The target was a DUF4219 domain-containing protein from Oomycota, and the sequence used may represent just one domain of it.

Target sequence: MSFNASNYTSWKMRVQSRLEAKGLWRIVTLRERPPHRAPRHIEDEFWQRESQAKAFLLETLDIVISVGMKQYAYEILEYLAQTYESKNWRNLIALREQFISLKYVDGEEMTPHLNRLKLLADKLGRQNRHIDDQEQVCQLLTSLPASWNQF

The binder was a 93-residue minibinder.

Starting sequence: SNPALLDELFLELLFLREMVRDKSREERSKEYEKLGEKWKKKLEEAIEKELKEDDDDEDEEERKFKKRIAKGFMEIFEFIVELVRRRNDDDDQ

Backbone model:
């Protein structure tokens, strides 16, 4: 459950599931907004639920200082998305580029090459960008140099 | 050629994967082992044929190259078989 920079996507999925079960996700995403000119007990109930959502988010974070200065739960989620969704996107682009451009270097053993391809596919899978077996085989065969076609 | 054999192997593995989808894990493993042994023999025979076709113009570096590629093809074969087999096992989870 605990957040760190490398697990933002999986952390968000688990947090979303938990907050949805408590009816708090719509507050964090601003789909339910603070009541306007409502009776006091309705306003108090909303702000109690908002505080519960914020407390839950803070309990799952290791980087409390920056987000602790945010007033509302939705601001915390927005900050994390802006900060870590962008970094995850750049990391995903780099991993995908490494996978697509992977080439076998003539003269080396095949096993390290296979392990590198498997490692890249596993890293992409941990980021919810699963590469199926057909794509892995296609990239593997494409990664071989033209000199192998003569054998 | 050996690359064409790997393409044919992969297609057969994909067909087998669909045919054994509803089978138990043990039954799927047996079918993959049968297909794997059939193709292992086919690839070993094709590789032996290529390695035994000595040419008077072959030098030691060309022979080393052929042996490295033969080993690489067998490693790729084993990787492909395991990758497809593992996919079925992951679907059970």
């Amino acid at each position: 459950m605990s957040f760190n920079a490398s697990n933002y996507t999986s952390w968000k999925m688990r947090v979303q599931s938990r907050l949805e079960a408590k009816g708090l996700w719509r507050i964090v995403t601003l789909r339910e907004r603070p009541p306007h000119r409502a009776p006091r007990h309705i306003e108090d109930e909303f702000w109690q639920r908002e505080s519960q959502a914020k407390a839950f988010l803070l309990e799952t974070l290791d980087i409390v200082i920056s987000v602790g200065m945010k007033q509302y739960a939705y601001e915390i989620l927005e900050y994390l998305a802006q900060t870590y969704e962008s970094k995850n996107w750049r990391n995903l682009i780099a991993l995908r580029e490494q996978f697509i451009s992977l080439k076998y270097v003539d003269g080396e053993e095949m096993t390290p090459h296979l392990n590198r391809l498997k490692l890249l596919a596993d890293k992409l899978g941990r980021q919810n960008r699963h590469i199926d077996d057909q794509e892995q085989v296609c990239q593997l065969l494409t990664s071989l140099p033209a000199s192998w076609n003569q054998f | 050629s050996n690359p064409a054999l790997l393409d044919e192997l992969f297609l057969e593995l994909l067909f087998l994967r669909e045919m054994v989808r509803d089978k138990s894990r043990e039954e799927r493993s047996k079918e993959y082992e049968k297909l794997g042994e059939k193709w292992k023999k086919k690839l070993e025979e094709a590789i032996e044929k290529e390695l035994k076709e000595d040419d008077d113009d072959e030098d030691e570096e060309e022979r080393k190259f052929k042996k490295r590629i033969a080993k690489g093809f067998m490693e790729i074969f084993e990787f492909i078989v395991e990758l497809v087999r593992r996919r079925n096992d992951d679907d059970d989870q």

The target's site combined nonpolar residues (Met110, Leu114, Leu117, Val137, Leu140, Leu141, Leu144, Trp148, Phe151) with polar ones such as Glu109, Thr111, Asp133 and Asn149. The binder initially met it mainly through helix 3. Below, residues numbered above 100 belong to the target and all others to the binder.

All structures were computed, and effects on binding were inferred from those models rather than measured. Each design was compared with the parent sequence, meaning the best one up to that point.

## Design 1: position 75

Lysine in place of Glu75, in helix 3, was predicted to be harmless. Glutamate had hydrogen-bonded to the target's Thr111 but sat near the like charge of Glu109. Lysine kept the packing against Met110 and removed that repulsion, while the Thr111 bonds and the Lys71 salt bridge to Glu109 disappeared. Gains and losses may have cancelled, and the parent sequence stayed.

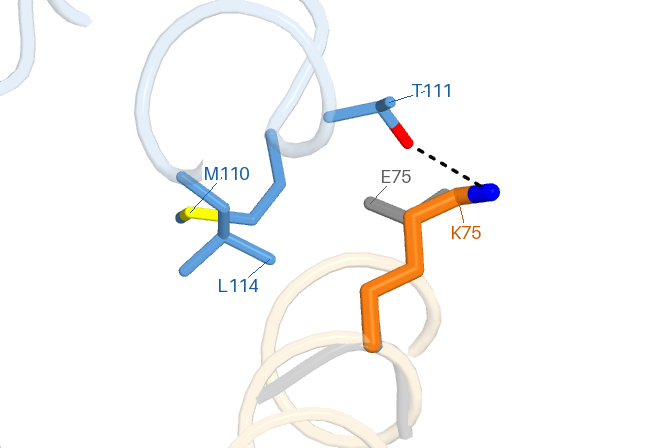
Lysine in place of Glu75 near Met110, Thr111 and Leu114, with the old side chain gray, the new one orange and target residues blue. Here and below, any dashes link polar atoms that lie close in one sampled model; the discussion ignores those that don't recur across predictions.

## Design 2: positions 10 and 73

With alanine in place of Phe10 and methionine in place of Phe73, predicted binding was stronger. Phe10, in helix 1, had rested on the target's Gln134 and Val137, whereas alanine only grazed Val137 and Leu141. Met73, in helix 3, retained the contacts with Trp148 and Phe151. At the N-terminus, Ser1 and the Asn2 backbone gained hydrogen bonds to Asn149, and Asn2 reached Leu141. Less bulk may have let the binder settle better, though neither mutation was tested alone. Both were carried forward.

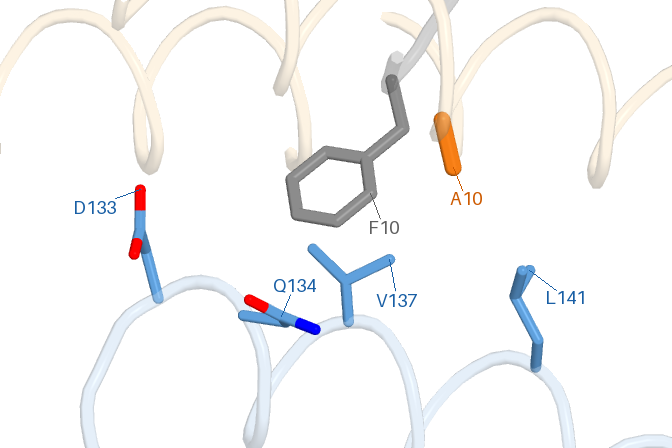
Alanine in place of Phe10, with the target's Asp133, Gln134, Val137 and Leu141.

## Design 3: positions 66 and 83

Glutamine in place of Lys66 and histidine in place of Leu83, both in helix 3, gave much lower predicted affinity. Lys66 had lain against the target's Phe151, and Leu83 against Asp133 and Gln136. The new complex could not be modelled reliably, so contacts offered no explanation and neither mutation could be singled out. Both were dropped.

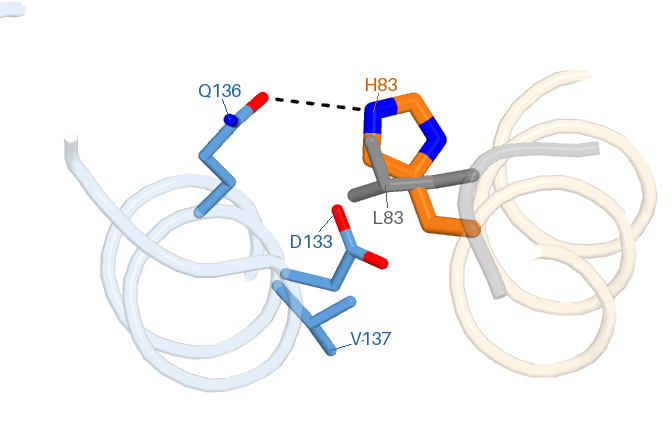
Histidine in place of Leu83, with the target's Asp133, Gln136 and Val137.

## Design 4: position 72

Glutamine in place of Gly72, in helix 3, was predicted to be harmful. Glycine had only brushed the target's Met110 and Trp148. Glutamine packed against both and hydrogen-bonded to Tyr104 and the Glu108 backbone, but Arg68 left Gly107 and Lys71 lost its salt bridge to Glu109. Making room for a side chain may have cost the neighbors as much as it gained, or more. The parent sequence was retained.

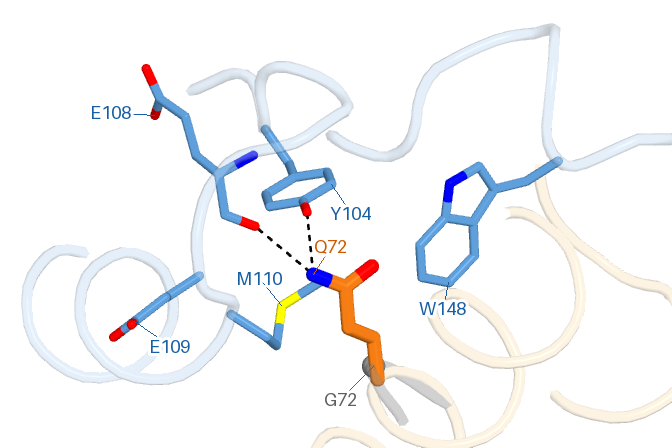
Glutamine in place of Gly72, with the target's Tyr104, Glu108, Glu109, Met110 and Trp148.

## Design 5: positions 68 and 83

Predicted binding was far weaker with tyrosine in place of both Arg68 and Leu83. These helix 3 residues had touched the target's Gly107 and its Asp133 and Gln136, respectively. No dependable binding arrangement emerged, and the pair was discarded. As in design 3, a ring had replaced Leu83, which suggested limited room there, but the accompanying mutations left this unproven.

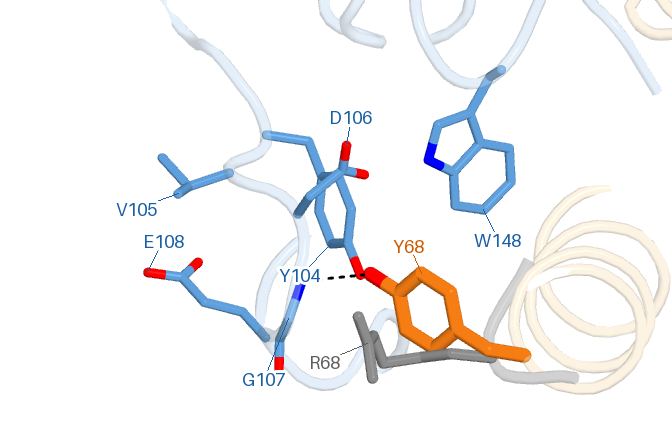
Tyrosine in place of Arg68, with the target's Tyr104, Val105, Asp106, Gly107, Glu108 and Trp148.

## Design 6: position 68

Histidine in place of Arg68 lowered predicted affinity. Like arginine, it lay against the target's Gly107, and it added hydrogen bonds to Tyr104 and the Glu108 backbone, while Phe65 gained contact with Asp106. These additions did not account for the decline, and arginine stayed.

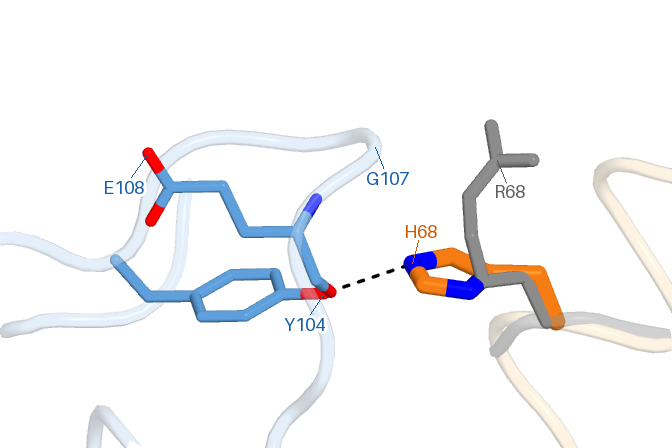
Histidine in place of Arg68, with the target's Tyr104, Gly107 and Glu108.

## Design 7: position 6

With phenylalanine in place of Leu6, in helix 1, predicted binding was weaker. Either side chain packed against the target's Leu141. However, Ser1 and Asn2 lost their hydrogen bonds to Asn149, which Pro3 now touched, and Asn2 left Leu141. The larger ring probably displaced the N-terminus, and leucine was kept.

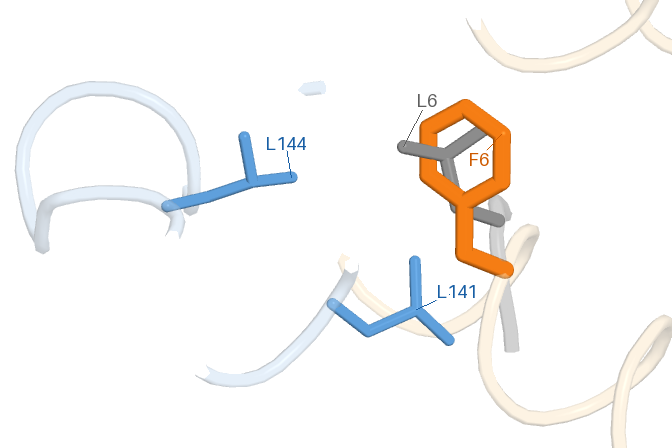
Phenylalanine in place of Leu6, with the target's Leu141 and Leu144.

## Design 8: positions 50 and 79

Phenylalanine in place of Glu50, together with glutamate in place of Phe79, was predicted to be very harmful. Phe79, in helix 3, had covered the target's Leu114, Leu117 and Leu140, while glutamate found no lasting contact. The binder shifted, position 50 in helix 2 moved from Phe151 to Met110, and the contacts with Asn149 and Gly107 made by Ser1, Asn2 and Arg68 vanished. A charge is poorly suited to a leucine patch, making Glu79 a plausible cause, though it was not isolated. Neither mutation was kept.

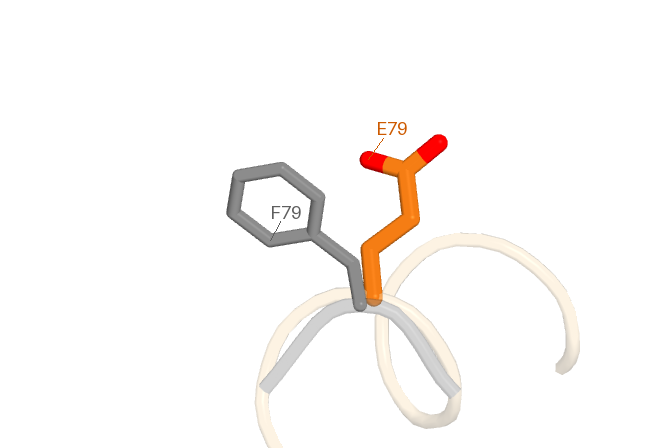
Glutamate in place of Phe79, with the old binder overlaid on the new pose and no target residue near enough to draw.

## Design 9: position 17

Predicted affinity was lower with histidine in place of Arg17, in helix 1. Arginine had packed against the target's Asp133 and formed a salt bridge with it. Histidine, shorter and mostly uncharged, made no consistent contact, and Ser1 also lost its bond to Asn149. This acidic spot seemed to need a long, positive side chain, so Arg17 remained.

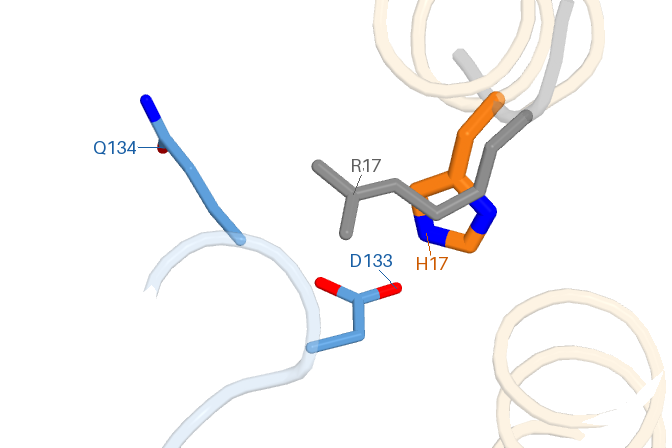
Histidine in place of Arg17, with the target's Asp133 and Gln134.

## Design 10: positions 2 and 50

Glutamate in place of Asn2 and phenylalanine in place of Glu50 made predicted binding weaker. Asn2 had touched the target's Leu141 and bonded to Asn149 through its backbone, and Glu50 had lain against Phe151. Neither replacement engaged the target steadily, despite the possibility of aromatic packing at position 50. Ser1 also lost Asn149, and Phe65 lost Ser147. Either mutation could have been responsible, and both were set aside.

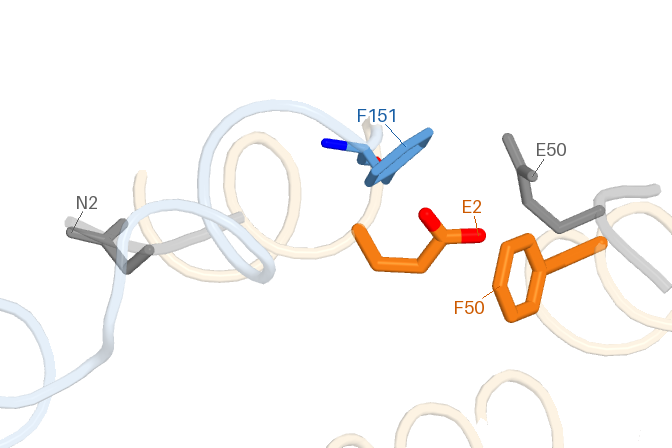
Glutamate in place of Asn2 and phenylalanine in place of Glu50, with the target's Phe151 and the old binder overlaid on the new pose.

## Design 11: positions 1 and 65

Arginine in place of Ser1, with histidine in place of Phe65, was predicted to be harmful. The serine's hydrogen bond to the target's Asn149 gave way to a glancing contact. In helix 3, Phe65 had packed against Ser147, but histidine only skimmed Ser147 and Asp106. Pro3 also left Phe151, and Arg87 lost a salt bridge to Asp133. The loosening appeared widespread, and the parent sequence stood.

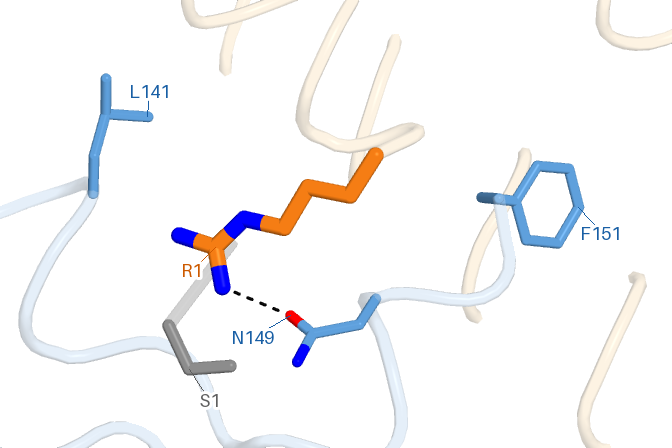
Arginine in place of Ser1, with the target's Leu141, Asn149 and Phe151 and the old binder overlaid on the new pose.

## Design 12: position 50

Lysine in place of Glu50 raised predicted affinity. Both side chains lay against the target's Phe151, but lysine's longer hydrocarbon stretch and positive charge may have suited this aromatic, C-terminal residue better. Elsewhere, Asn2 gained Leu144, and Arg17 traded packing on Asp133 for packing on Gln134 and a salt bridge to Asp132. Pro3 lost Phe151 and Leu14 lost Gln134. Lys50 joined the parent sequence.

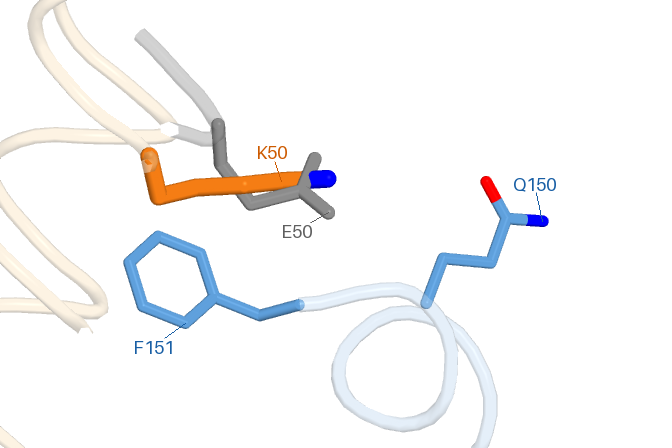
Lysine in place of Glu50, with the target's Gln150 and Phe151.

## Design 13: positions 66 and 72

Tyrosine in place of Lys66, combined with glutamine in place of Gly72, left predicted binding about the same. Tyrosine preserved the packing on the target's Phe151 and hydrogen-bonded to Gln150, while glutamine repeated its contacts from design 4. Leu5 gained a backbone hydrogen bond with Phe151 and Leu6 reached Trp148, but Arg17 lost Asp132 and Gln134. Since Gln72 alone had been unfavorable in an earlier parent sequence, tyrosine may have offset it. The pair was not adopted.

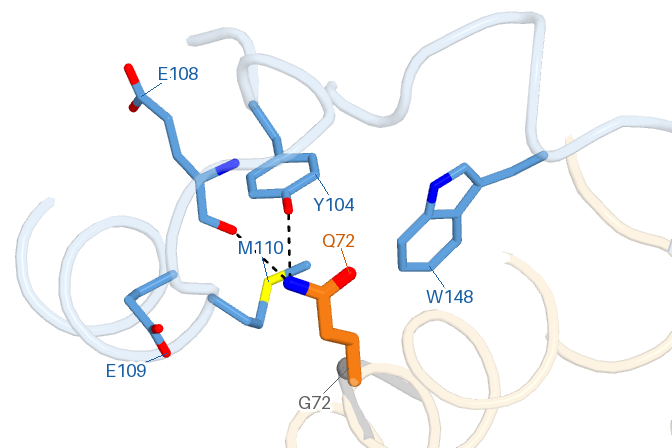
Glutamine in place of Gly72, with the target's Tyr104, Glu108, Glu109, Met110 and Trp148.

## Design 14: positions 4 and 66

Proline in place of Ala4 and tyrosine in place of Lys66 were together predicted to be helpful. Alanine had made no regular contact, whereas proline, at the start of helix 1, packed against the target's Phe151. Tyrosine took over lysine's contact with the same residue. Leu5 added packing and a backbone hydrogen bond there, and Pro3 met Asn149, although Asn2 lost Leu144 and Asn149, and Arg17 lost Asp132. Fuller enclosure of Phe151 probably outweighed these losses. Both mutations were carried forward, their separate shares unknown.

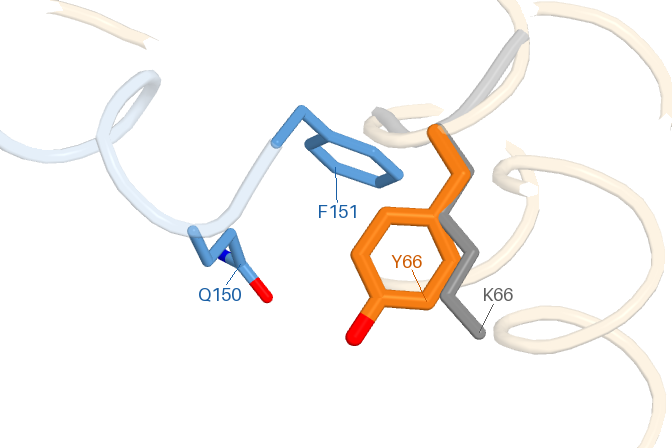
Tyrosine in place of Lys66, with the target's Gln150 and Phe151.

## Design 15: position 68

In the updated parent sequence, histidine in place of Arg68 was predicted to be harmless. It again kept the target's Gly107 contact and bonded to Tyr104 and the Glu108 backbone. Phe65 gained Asp106, while Leu6 lost Trp148. The contacts did not reveal why this outcome differed from design 6, but the extra hydrogen bonds brought no benefit either time. Arginine was retained.

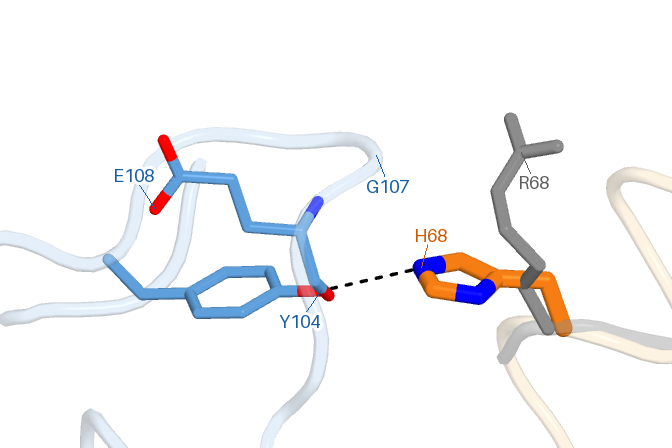
Histidine in place of Arg68, with the target's Tyr104, Gly107 and Glu108.

## Design 16: position 75

Predicted affinity was essentially unchanged with glutamine in place of Glu75. The neutral amide removed the repulsion from the target's Glu109 and still touched Met110 and bonded to the Thr111 side chain. The bond to the Thr111 backbone was lost, as was Arg68's contact with Gly107. As with lysine, the exchange appeared even, and the parent sequence stayed.

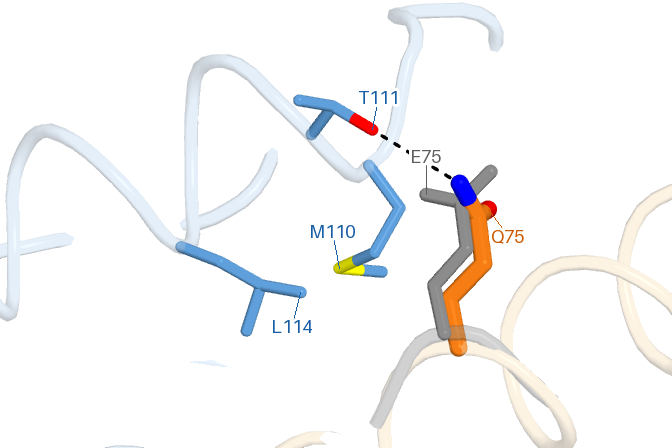
Glutamine in place of Glu75, with the target's Met110, Thr111 and Leu114.

## What the predictions favored

Design 14 was the best overall, carrying Pro4, Ala10, Lys50, Tyr66 and Met73. Its interface was modelled with confidence, and its predicted binding was much stronger than the starting design's.

Final sequence: SNPPLLDELALELLFLREMVRDKSREERSKEYEKLGEKWKKKLEEAIEKKLKEDDDDEDEEERKFYKRIAKGMMEIFEFIVELVRRRNDDDDQ

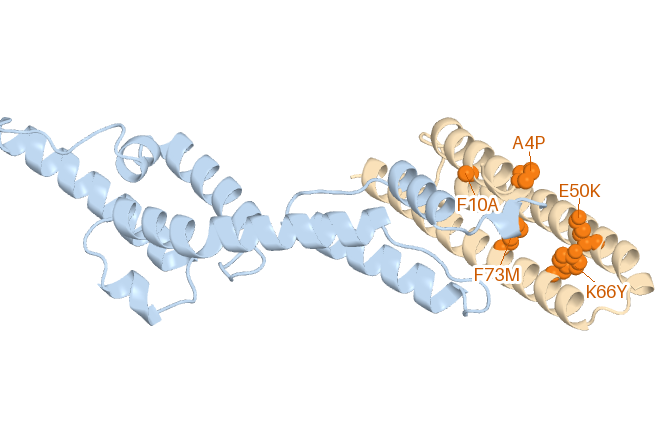
The final complex, with the target pale blue, the binder pale orange and side chains that differ from the start as orange spheres.

The predictions favored a nonpolar core on helix 3: Phe79 over the target's leucine patch, Ile76 against Met110, Leu140, Leu144 and Trp148, Ile80 on Val137, and Ile69 and Met73 on Trp148. The isoleucines were never varied, so their role was inferred from contacts alone. The models also favored surrounding the target's Phe151 with rings and hydrocarbon chains, supplied by Pro4, Leu5, Ile47, Lys50, Tyr66 and Ile69.

At the edges, they preferred a long, positive side chain at position 17 facing Asp133, lysine over glutamate at 50, and leucine over phenylalanine at 6. Alanine at 10 was favored in combination with Met73. Position 75 tolerated negative, neutral and positive side chains.

Changes to avoid, by these predictions, were a charge at 79, a ring at 83 and phenylalanine at 50, although each appeared only alongside another mutation. Reaching for hydrogen bonds to the target's Tyr104 and Glu108 from position 68 or 72 never improved predicted binding.